# Mutating a minibinder against 7,8-dihydroneopterin aldolase

The target is 7,8-dihydroneopterin aldolase from Marinicella: MDKILIRQLKVDAIIGIHEWEKQNKQALILDLDLSFDCKPAAKSDDINDTLDYFKVCQQLTDFISASRFELIETLAEKSAQMILDYYPCKKVKLSLFKPEAINNTDAVGVRITRSQ

The starting design is a 76-residue minibinder: GREKAKEEMEKMIKRREELKAWFEKKGVDAQYLLDALGYILEELKAKLEKGEDYREKLEAAKFLLEVLEKKAEKAQ

Computed backbone of the complex, before any changes:
């Protein structure tokens, strides 16, 4: 199945178990693969026939920036759930990274796959 | 303007409470969206009171409320 790809979506959010994490936003980085049949939109050239990735990015940013979870697993789960609830994609593959969590890595994170 | 944005915010606050009660009655898990909307509405209120730029938060609240409304429609 075709996929719409979102890469390196940056969102500042409150995330973590430590008190200092609860007081300051951290940069998070998301990659998404949204399973969606792109053939109708390719035929019509009409925004109404596609999954609007501009809206997806804006809504994810709004949700994540307003979230207050402790675990990145929970945030990833709820982000995927919101996408599946609101958009007509069949499957979401979502990677969520904390690039500043561990000094001697580029990032640590989680990757999940959820479907209708 | 700012007065219209305040009226819209107040309507969204009321609607959020209605949806919260409705989701609880139906047993549908929507608290994660209601909480996010609550935080955005608090920020929007503060920006309106301080005369700060509110438009980004107003649009964010509208989007989350739309997500909640669609979730309620699917649960009917």
């Amino acid at each position: 199945m075709d996929k719409i790809l979102i890469r390196q979506l940056k969102v500042d959010a409150i995330i973590g178990i430590h008190e200092w994490e609860k007081q300051n936003k951290q940069a998070l980085i998301l990659d998404l693969d949204l399973s969606f049949d792109c053939k109708p939109a390719a035929k019509s050239d009409d925004i109404n026939d596609t999954l609007d990735y501009f809206k997806v990015c804006q809504q994810l940013t709004d949700f994540i920036s307003a979230s207050r979870f402790e675990l990145i697993e929970t945030l990833a789960e709820k982000s995927a759930q919101m996408i599946l609830d609101y958009y007509p994609c069949k499957k979401v593959k979502l990677s969520l990274f904390k690039p500043e969590a561990i000094n001697n890595t580029d990032a640590v994170g989680v990757r999940i796959t959820r479907s209708q | 303007g700012r007065e219209k944005a305040k009226e819209e915010m107040e309507k969204m606050i009321k609607r959020r409470e209605e949806l919260k009660a409705w989701f609880e009655k139906k047993g549908v898990d929507a608290q994660y969206l209601l909480d996010a909307l609550g935080y955005i509405l608090e920020e929007l209120k503060a920006k309106l009171e301080k005369g700060e730029d509110y438009r980004e938060k107003l649009e964010a609240a509208k989007f989350l409320l739309e997500v909640l409304e669609k979730k309620a429609e699917k649960a009917q």

Every structure and binding effect here is computed rather than measured, so any of them may be mistaken.

## Helix 2 of the binder

Problem: Does L48->I make for a better or a worse predicted binder?

Solution: Neither; it stays comparable. Leucine and isoleucine are similarly sized hydrophobes, and neither makes lasting contact with the target from here. The starting design remains the best design so far.

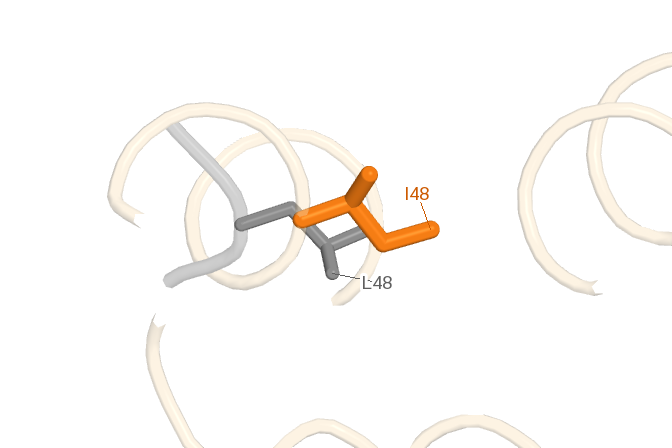
L48->I, with the old side chain gray and the new one orange; target residues, blue in these close-ups, are too distant to appear. Only one of the repeated predictions is pictured each time, with dashes for its possible hydrogen bonds; the text follows the consensus of the predictions, so the two can differ.

Problem: Where does the A36->S variant stand against the best design so far?

Solution: Behind it, in the prediction. The binder's A36 rests against the target's F63. Serine keeps that contact and also reaches the target's A66, but its hydroxyl is probably a poor match for these nonpolar neighbors. Alanine stays.

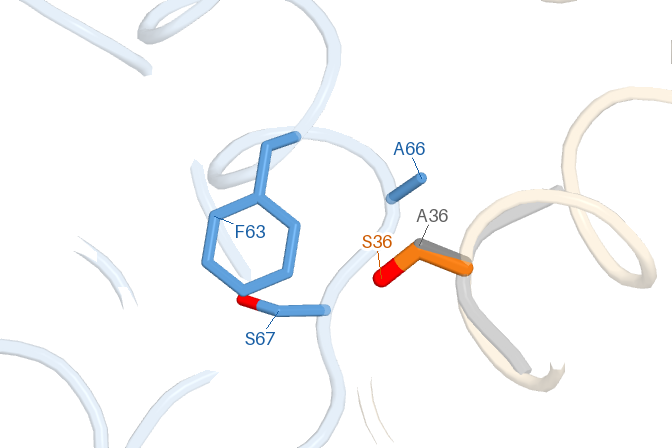
A36->S beside the target's F63, A66 and S67.

Problem: Which way does predicted binding move with Y32->R?

Solution: Sharply downward. The binder's Y32 lies against the target's F63, K78 and Q81 and hydrogen bonds to its D85. With arginine, no reliable binding pose emerges. Losing the ring and placing a positive charge near the target's K78 could both contribute.

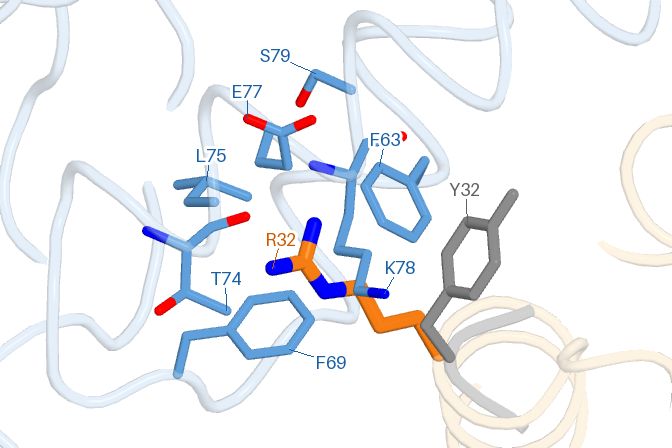
Y32->R, with the variant laid onto the earlier design's pose, near the target's F63, E77 and K78.

## Helix 3 and its surroundings

Problem: Is the binder better or worse with its own F63 mutated, as F63->A?

Solution: Worse, as modelled. The binder's phenylalanine leans on the target's Q59, whereas alanine only grazes the target's Q59 and D62. A new salt bridge from the binder's E66 to the target's K55 apparently cannot make up for the lost contact.

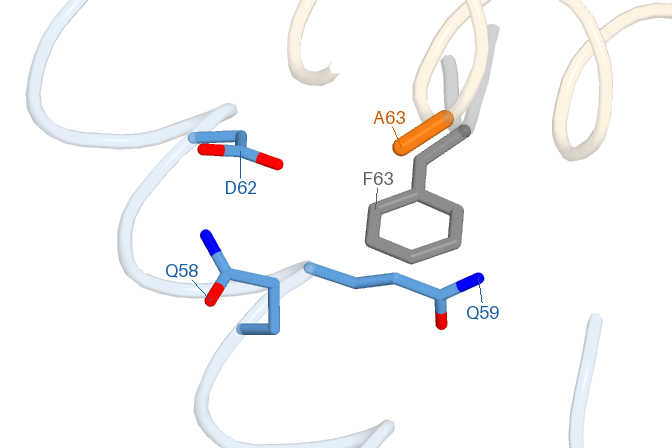
The binder's F63->A facing the target's Q58, Q59 and D62.

Problem: How does the E66->L variant compare with the best design so far?

Solution: They are predicted to be level. The binder's E66 both touches the target's Y86 and hydrogen bonds to it. Leucine keeps only the touch, which suggests the hydrogen bond adds little. Glutamate stays.

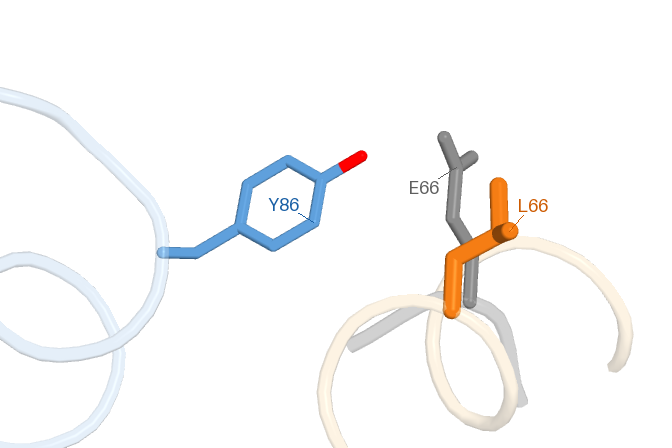
E66->L next to the target's Y86.

Problem: In which direction does L64->Y push binding?

Solution: Steeply down, by the prediction. The binder's L64 sits against the target's F63, and with tyrosine the complex has no dependable arrangement. A rigid ring may simply not fit where leucine does.

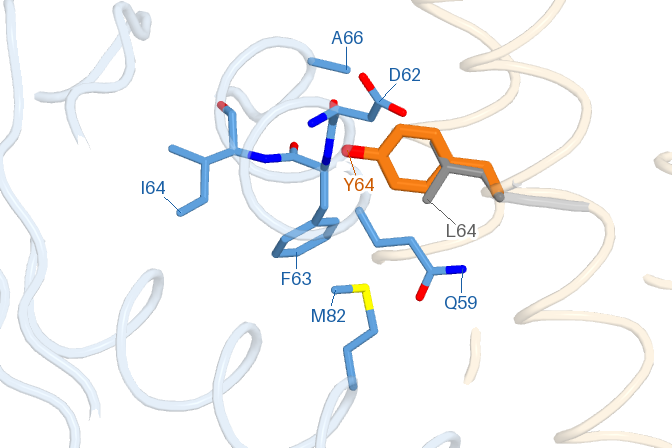
L64->Y, with the variant laid onto the earlier design's pose, among the target's Q59, D62, F63 and M82.

Problem: Does Y32->V give a better or a worse binder?

Solution: A far worse one is predicted. As with arginine, no credible pose is found. Valine is hydrophobic but short, so it presumably cannot span the target's F63, K78 and Q81, and it has no hydroxyl to offer D85. Both mutations point to the value of the binder's tyrosine.

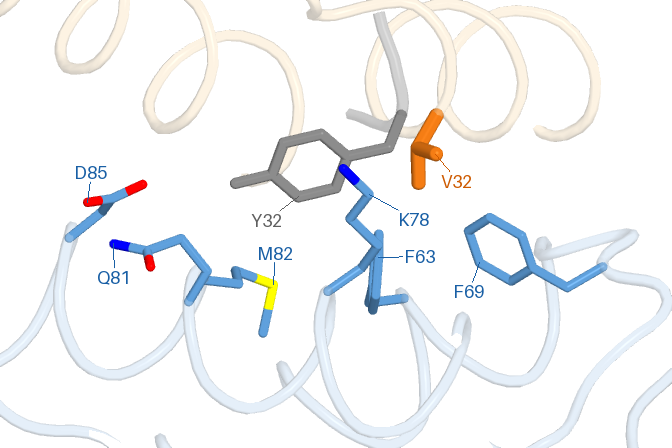
Y32->V with the target's F63, K78, Q81 and D85.

Problem: Where does L64->W land relative to the best design so far?

Solution: Far behind in predicted binding. Leucine's contact with the target's F63 gives way to an uncertain pose. Tryptophan is even larger than tyrosine, strengthening the suspicion that this site has no room for a ring.

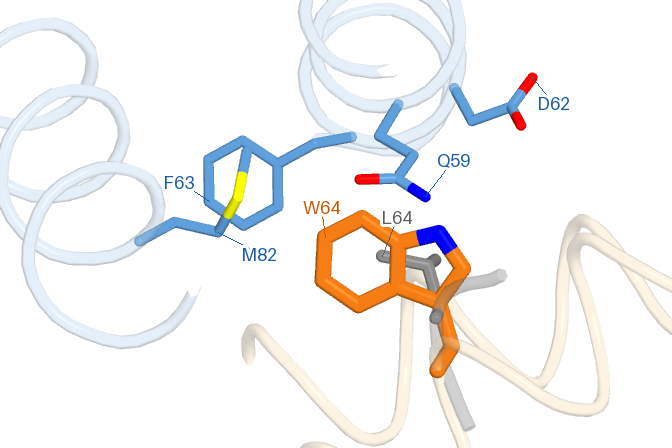
L64->W near the target's Q59, D62, F63 and M82.

Problem: Which way does binding go with L64->R?

Solution: Downward, as computed. The binder adopts a different pose, in which arginine leaves the target's F63 and merely brushes its F36, D49 and P88. Burying a charge at the original nonpolar contact is probably too costly.

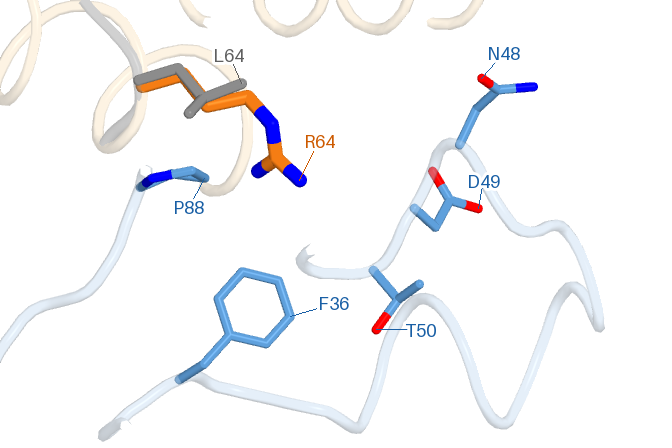
L64->R, with the old binder laid onto the new pose, near the target's F36, D49 and P88.

## Helix 3 from the target's D62 to Y86

Problem: Does A60->N leave the binder better or worse?

Solution: Worse, in the prediction. The binder's A60 nestles against the target's D62. Asparagine adds a hydrogen bond to that residue, and the binder's K57 gains a salt bridge to it. However, the binder's L33 loses the target's F63, and its K70 loses a hydrogen bond to the backbone of the target's Y86. The larger side chain may be nudging the binder out of place.

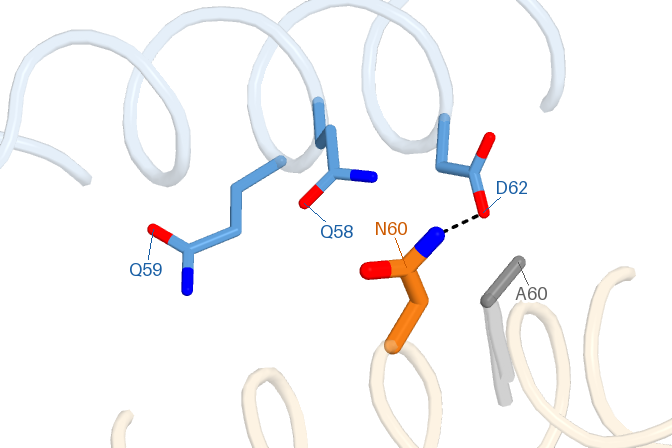
A60->N beside the target's Q58, Q59 and D62.

Problem: Where does the binder's F63->N mutation put it against the best design so far?

Solution: Ahead, in predicted binding, so this variant becomes the best design so far. The ring's contact with the target's Q59 is traded for a hydrogen bond to the target's D62, a natural partner for an amide. The binder's L64 now reaches D62 too, and its E66 forms a salt bridge with the target's K55.

In exchange, the binder's K70 loses its backbone bond to the target's Y86, and its K57 approaches the target's like-charged K25. Since F63->A also gains the K55 bridge yet falls behind, the new hydrogen bond is the likelier explanation.

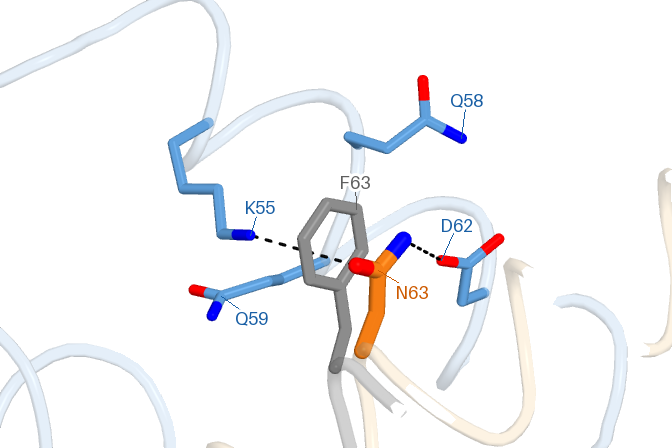
The binder's F63->N with the target's K55, Q58, Q59 and D62.

Problem: With N63 in place, which way does L64->Q move binding?

Solution: Down, as modelled. Leucine presses against the target's D62 and F63, while glutamine only skims these and the target's Q59 and M82. The binder's K74 gains contact with the target's D85, but its A36 loses the target's A66. A polar tip seems ill suited to this site, even without a charge.

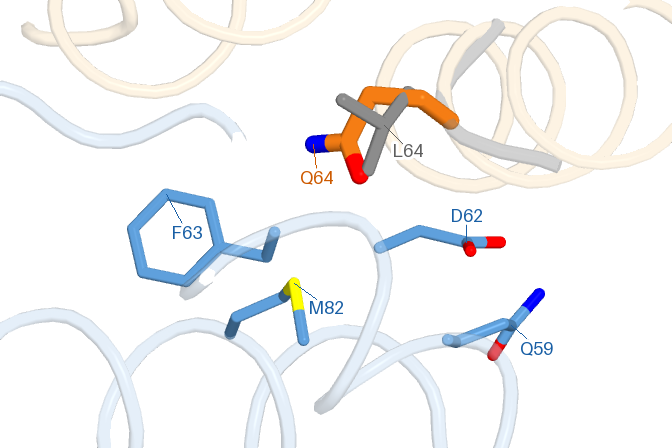
L64->Q among the target's Q59, D62, F63 and M82.

Problem: Is the A60->Y variant a better or a worse binder?

Solution: It is predicted to be much worse. Tyrosine still touches the target's D62, and the binder's A36 loses the target's A66, too small a change to explain such a drop. Taken with A60->N, the result suggests that this position needs to stay small.

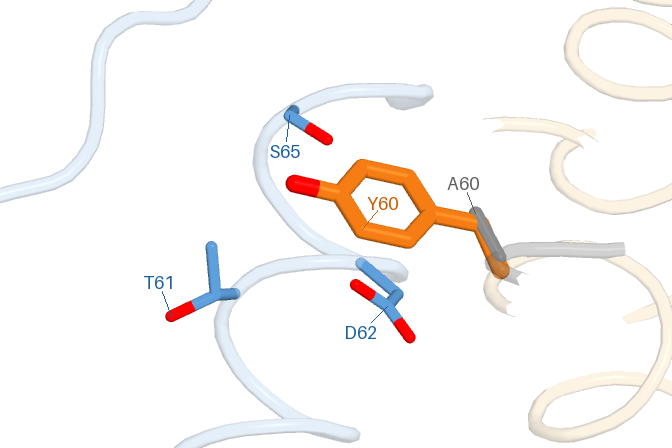
A60->Y beside the target's T61, D62 and S65.

Problem: Now that the binder's E66 has a salt bridge, where does E66->L stand?

Solution: Level with the best design so far, by the prediction. Leucine gives up the bridge to the target's K55 and the hydrogen bond to its Y86, keeping just a faint touch on that ring. These polar links are perhaps too exposed to water to be worth much. Glutamate stays.

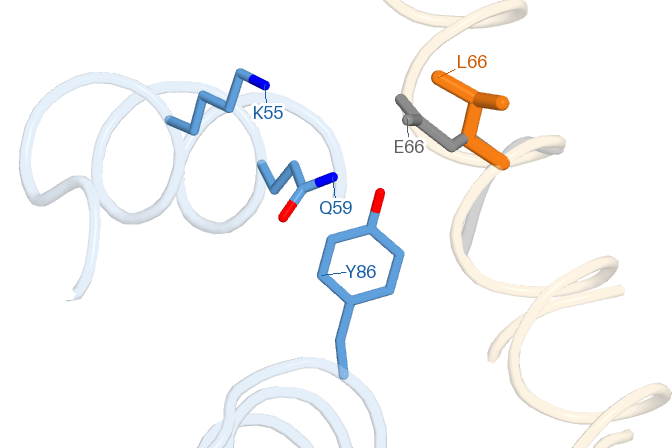
E66->L with the target's K55, Q59 and Y86.

Problem: In which direction does binding move with the binder's E59->D?

Solution: Upward, as computed, and the mutation joins N63 in the best design so far. Glutamate just reaches the target's D62, while the shorter aspartate makes no lasting target contact. Elsewhere, the binder's K74 settles against the target's D85. Drawing one negative charge away from another may help, though the contacts leave the cause open.

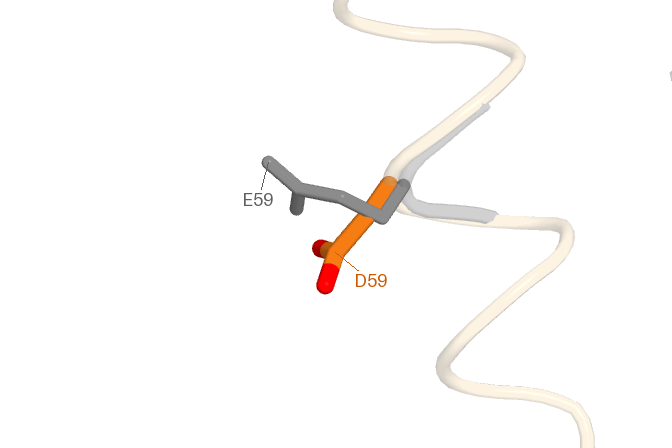
The binder's E59->D, with no target residue near enough to be drawn.

Problem: Does L64->M produce a better or a worse binder?

Solution: A better one is predicted, and M64 is carried forward with D59 and N63. Methionine keeps leucine's contacts with the target's D62 and F63. The binder's A36 loses the target's A66, while its K57 moves clear of the target's like-charged K25. A flexible, nonpolar chain can plausibly mold to a site that disfavors rings, charge and polar tips.

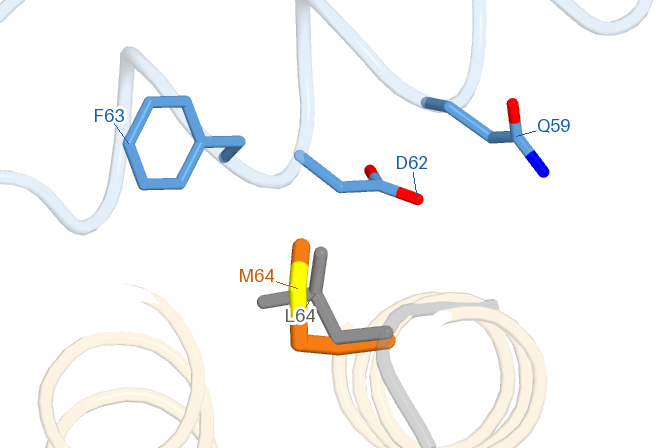
L64->M against the target's Q59, D62 and F63.

Problem: How does N63->T fare against the best design so far?

Solution: It falls far behind in the prediction. The binder's N63 touches the target's Q58 and hydrogen bonds to its D62. With threonine the pose changes, leaving this residue only a glancing contact with the target's Y86. Threonine is polar too, but it probably lacks the reach for D62, and its branched shape is less comfortable in a helix.

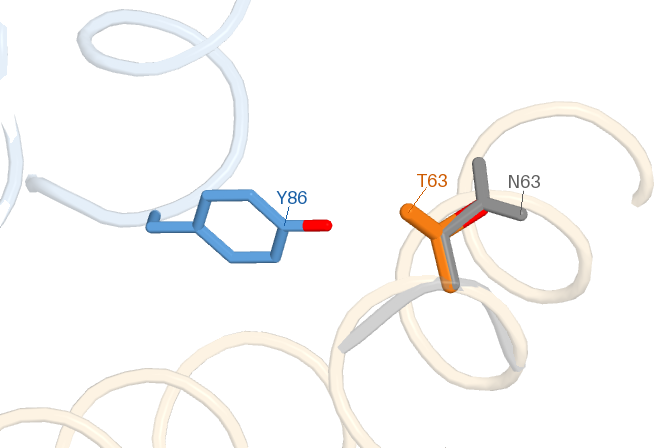
N63->T, with the old binder laid onto the new pose, near the target's Y86.

## Beside the target's R68 and D85

Problem: Which way does Y39->R take predicted binding?

Solution: A long way down. The binder's Y39, on helix 2, lies against the target's A66 and R68. Arginine hydrogen bonds to the backbone of A66 and still touches R68, but that puts two positive charges side by side. Repulsion and the loss of the ring likely outweigh the new bond.

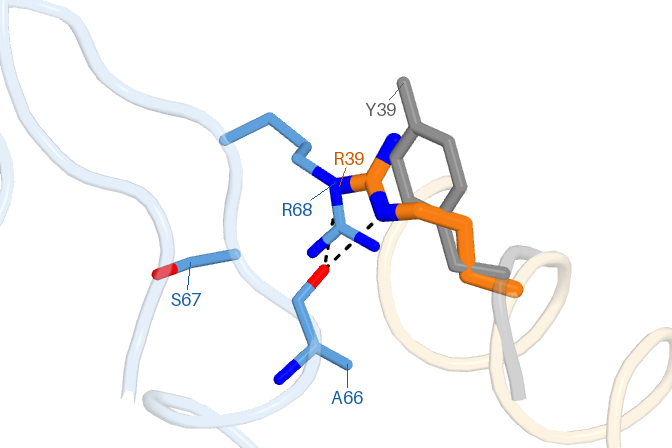
Y39->R beside the target's A66, S67 and R68.

Problem: Is the binder better or worse for K71->R?

Solution: Worse, as modelled. The binder's K71, on helix 3, forms a salt bridge with the target's D85, and arginine keeps it while adding closer contact. The binder's Y32 also gains contact with the target's Q81 and a hydrogen bond to the backbone of its M82. The one apparent cost is that the binder's K57 nears the target's K25 again, so the contacts do not clearly explain the decline. Lysine stays.

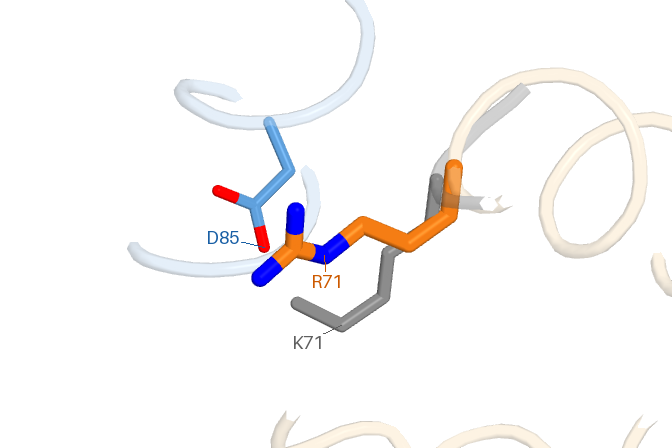
K71->R next to the target's D85.

## What this target wants from a binder

The best design overall carries E59->D, F63->N and L64->M. It has a confidently modelled interface and is predicted to bind far better than the start.

Its sequence is: GREKAKEEMEKMIKRREELKAWFEKKGVDAQYLLDALGYILEELKAKLEKGEDYREKLDAAKNMLEVLEKKAEKAQ

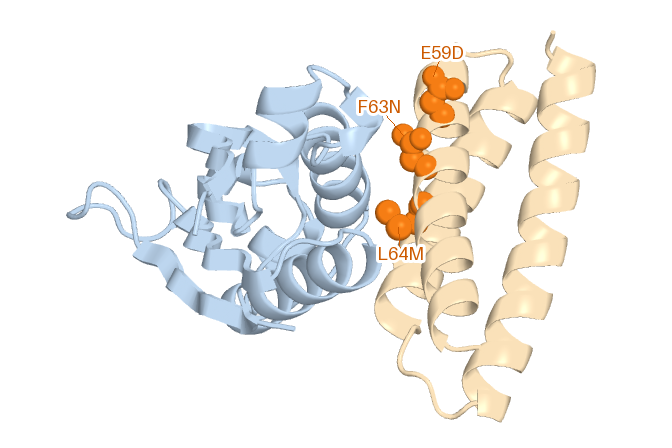
The final complex, with the target pale blue, the binder pale orange and the side chains that differ from the start as orange spheres.

The predictions favor nonpolar cover for the target's F63, supplied by the binder's Y32, L33, A36 and M64. Position 32 does best as tyrosine and 36 as alanine. At 64, methionine leads leucine, while aromatic rings, arginine and glutamine all fall behind. A second tyrosine, at binder position 39, suits the target's A66 and R68, where a positive charge is best avoided.

Around the target's D62, the predictions favor a small alanine at binder position 60, an asparagine at 63 to donate a hydrogen bond, and aspartate over glutamate at 59.

The binder's D29 and K71 form salt bridges with the target's K78 and D85, with lysine preferred to arginine at 71. Its V67 and K70 rest on the target's Y86, though these two and D29 are untested by mutation. Binder positions 48 and 66 tolerate the hydrophobic swaps tried.

An extra contact alone is no reason to keep a mutation: A36->S, A60->N and K71->R each add some, and each is predicted to weaken binding.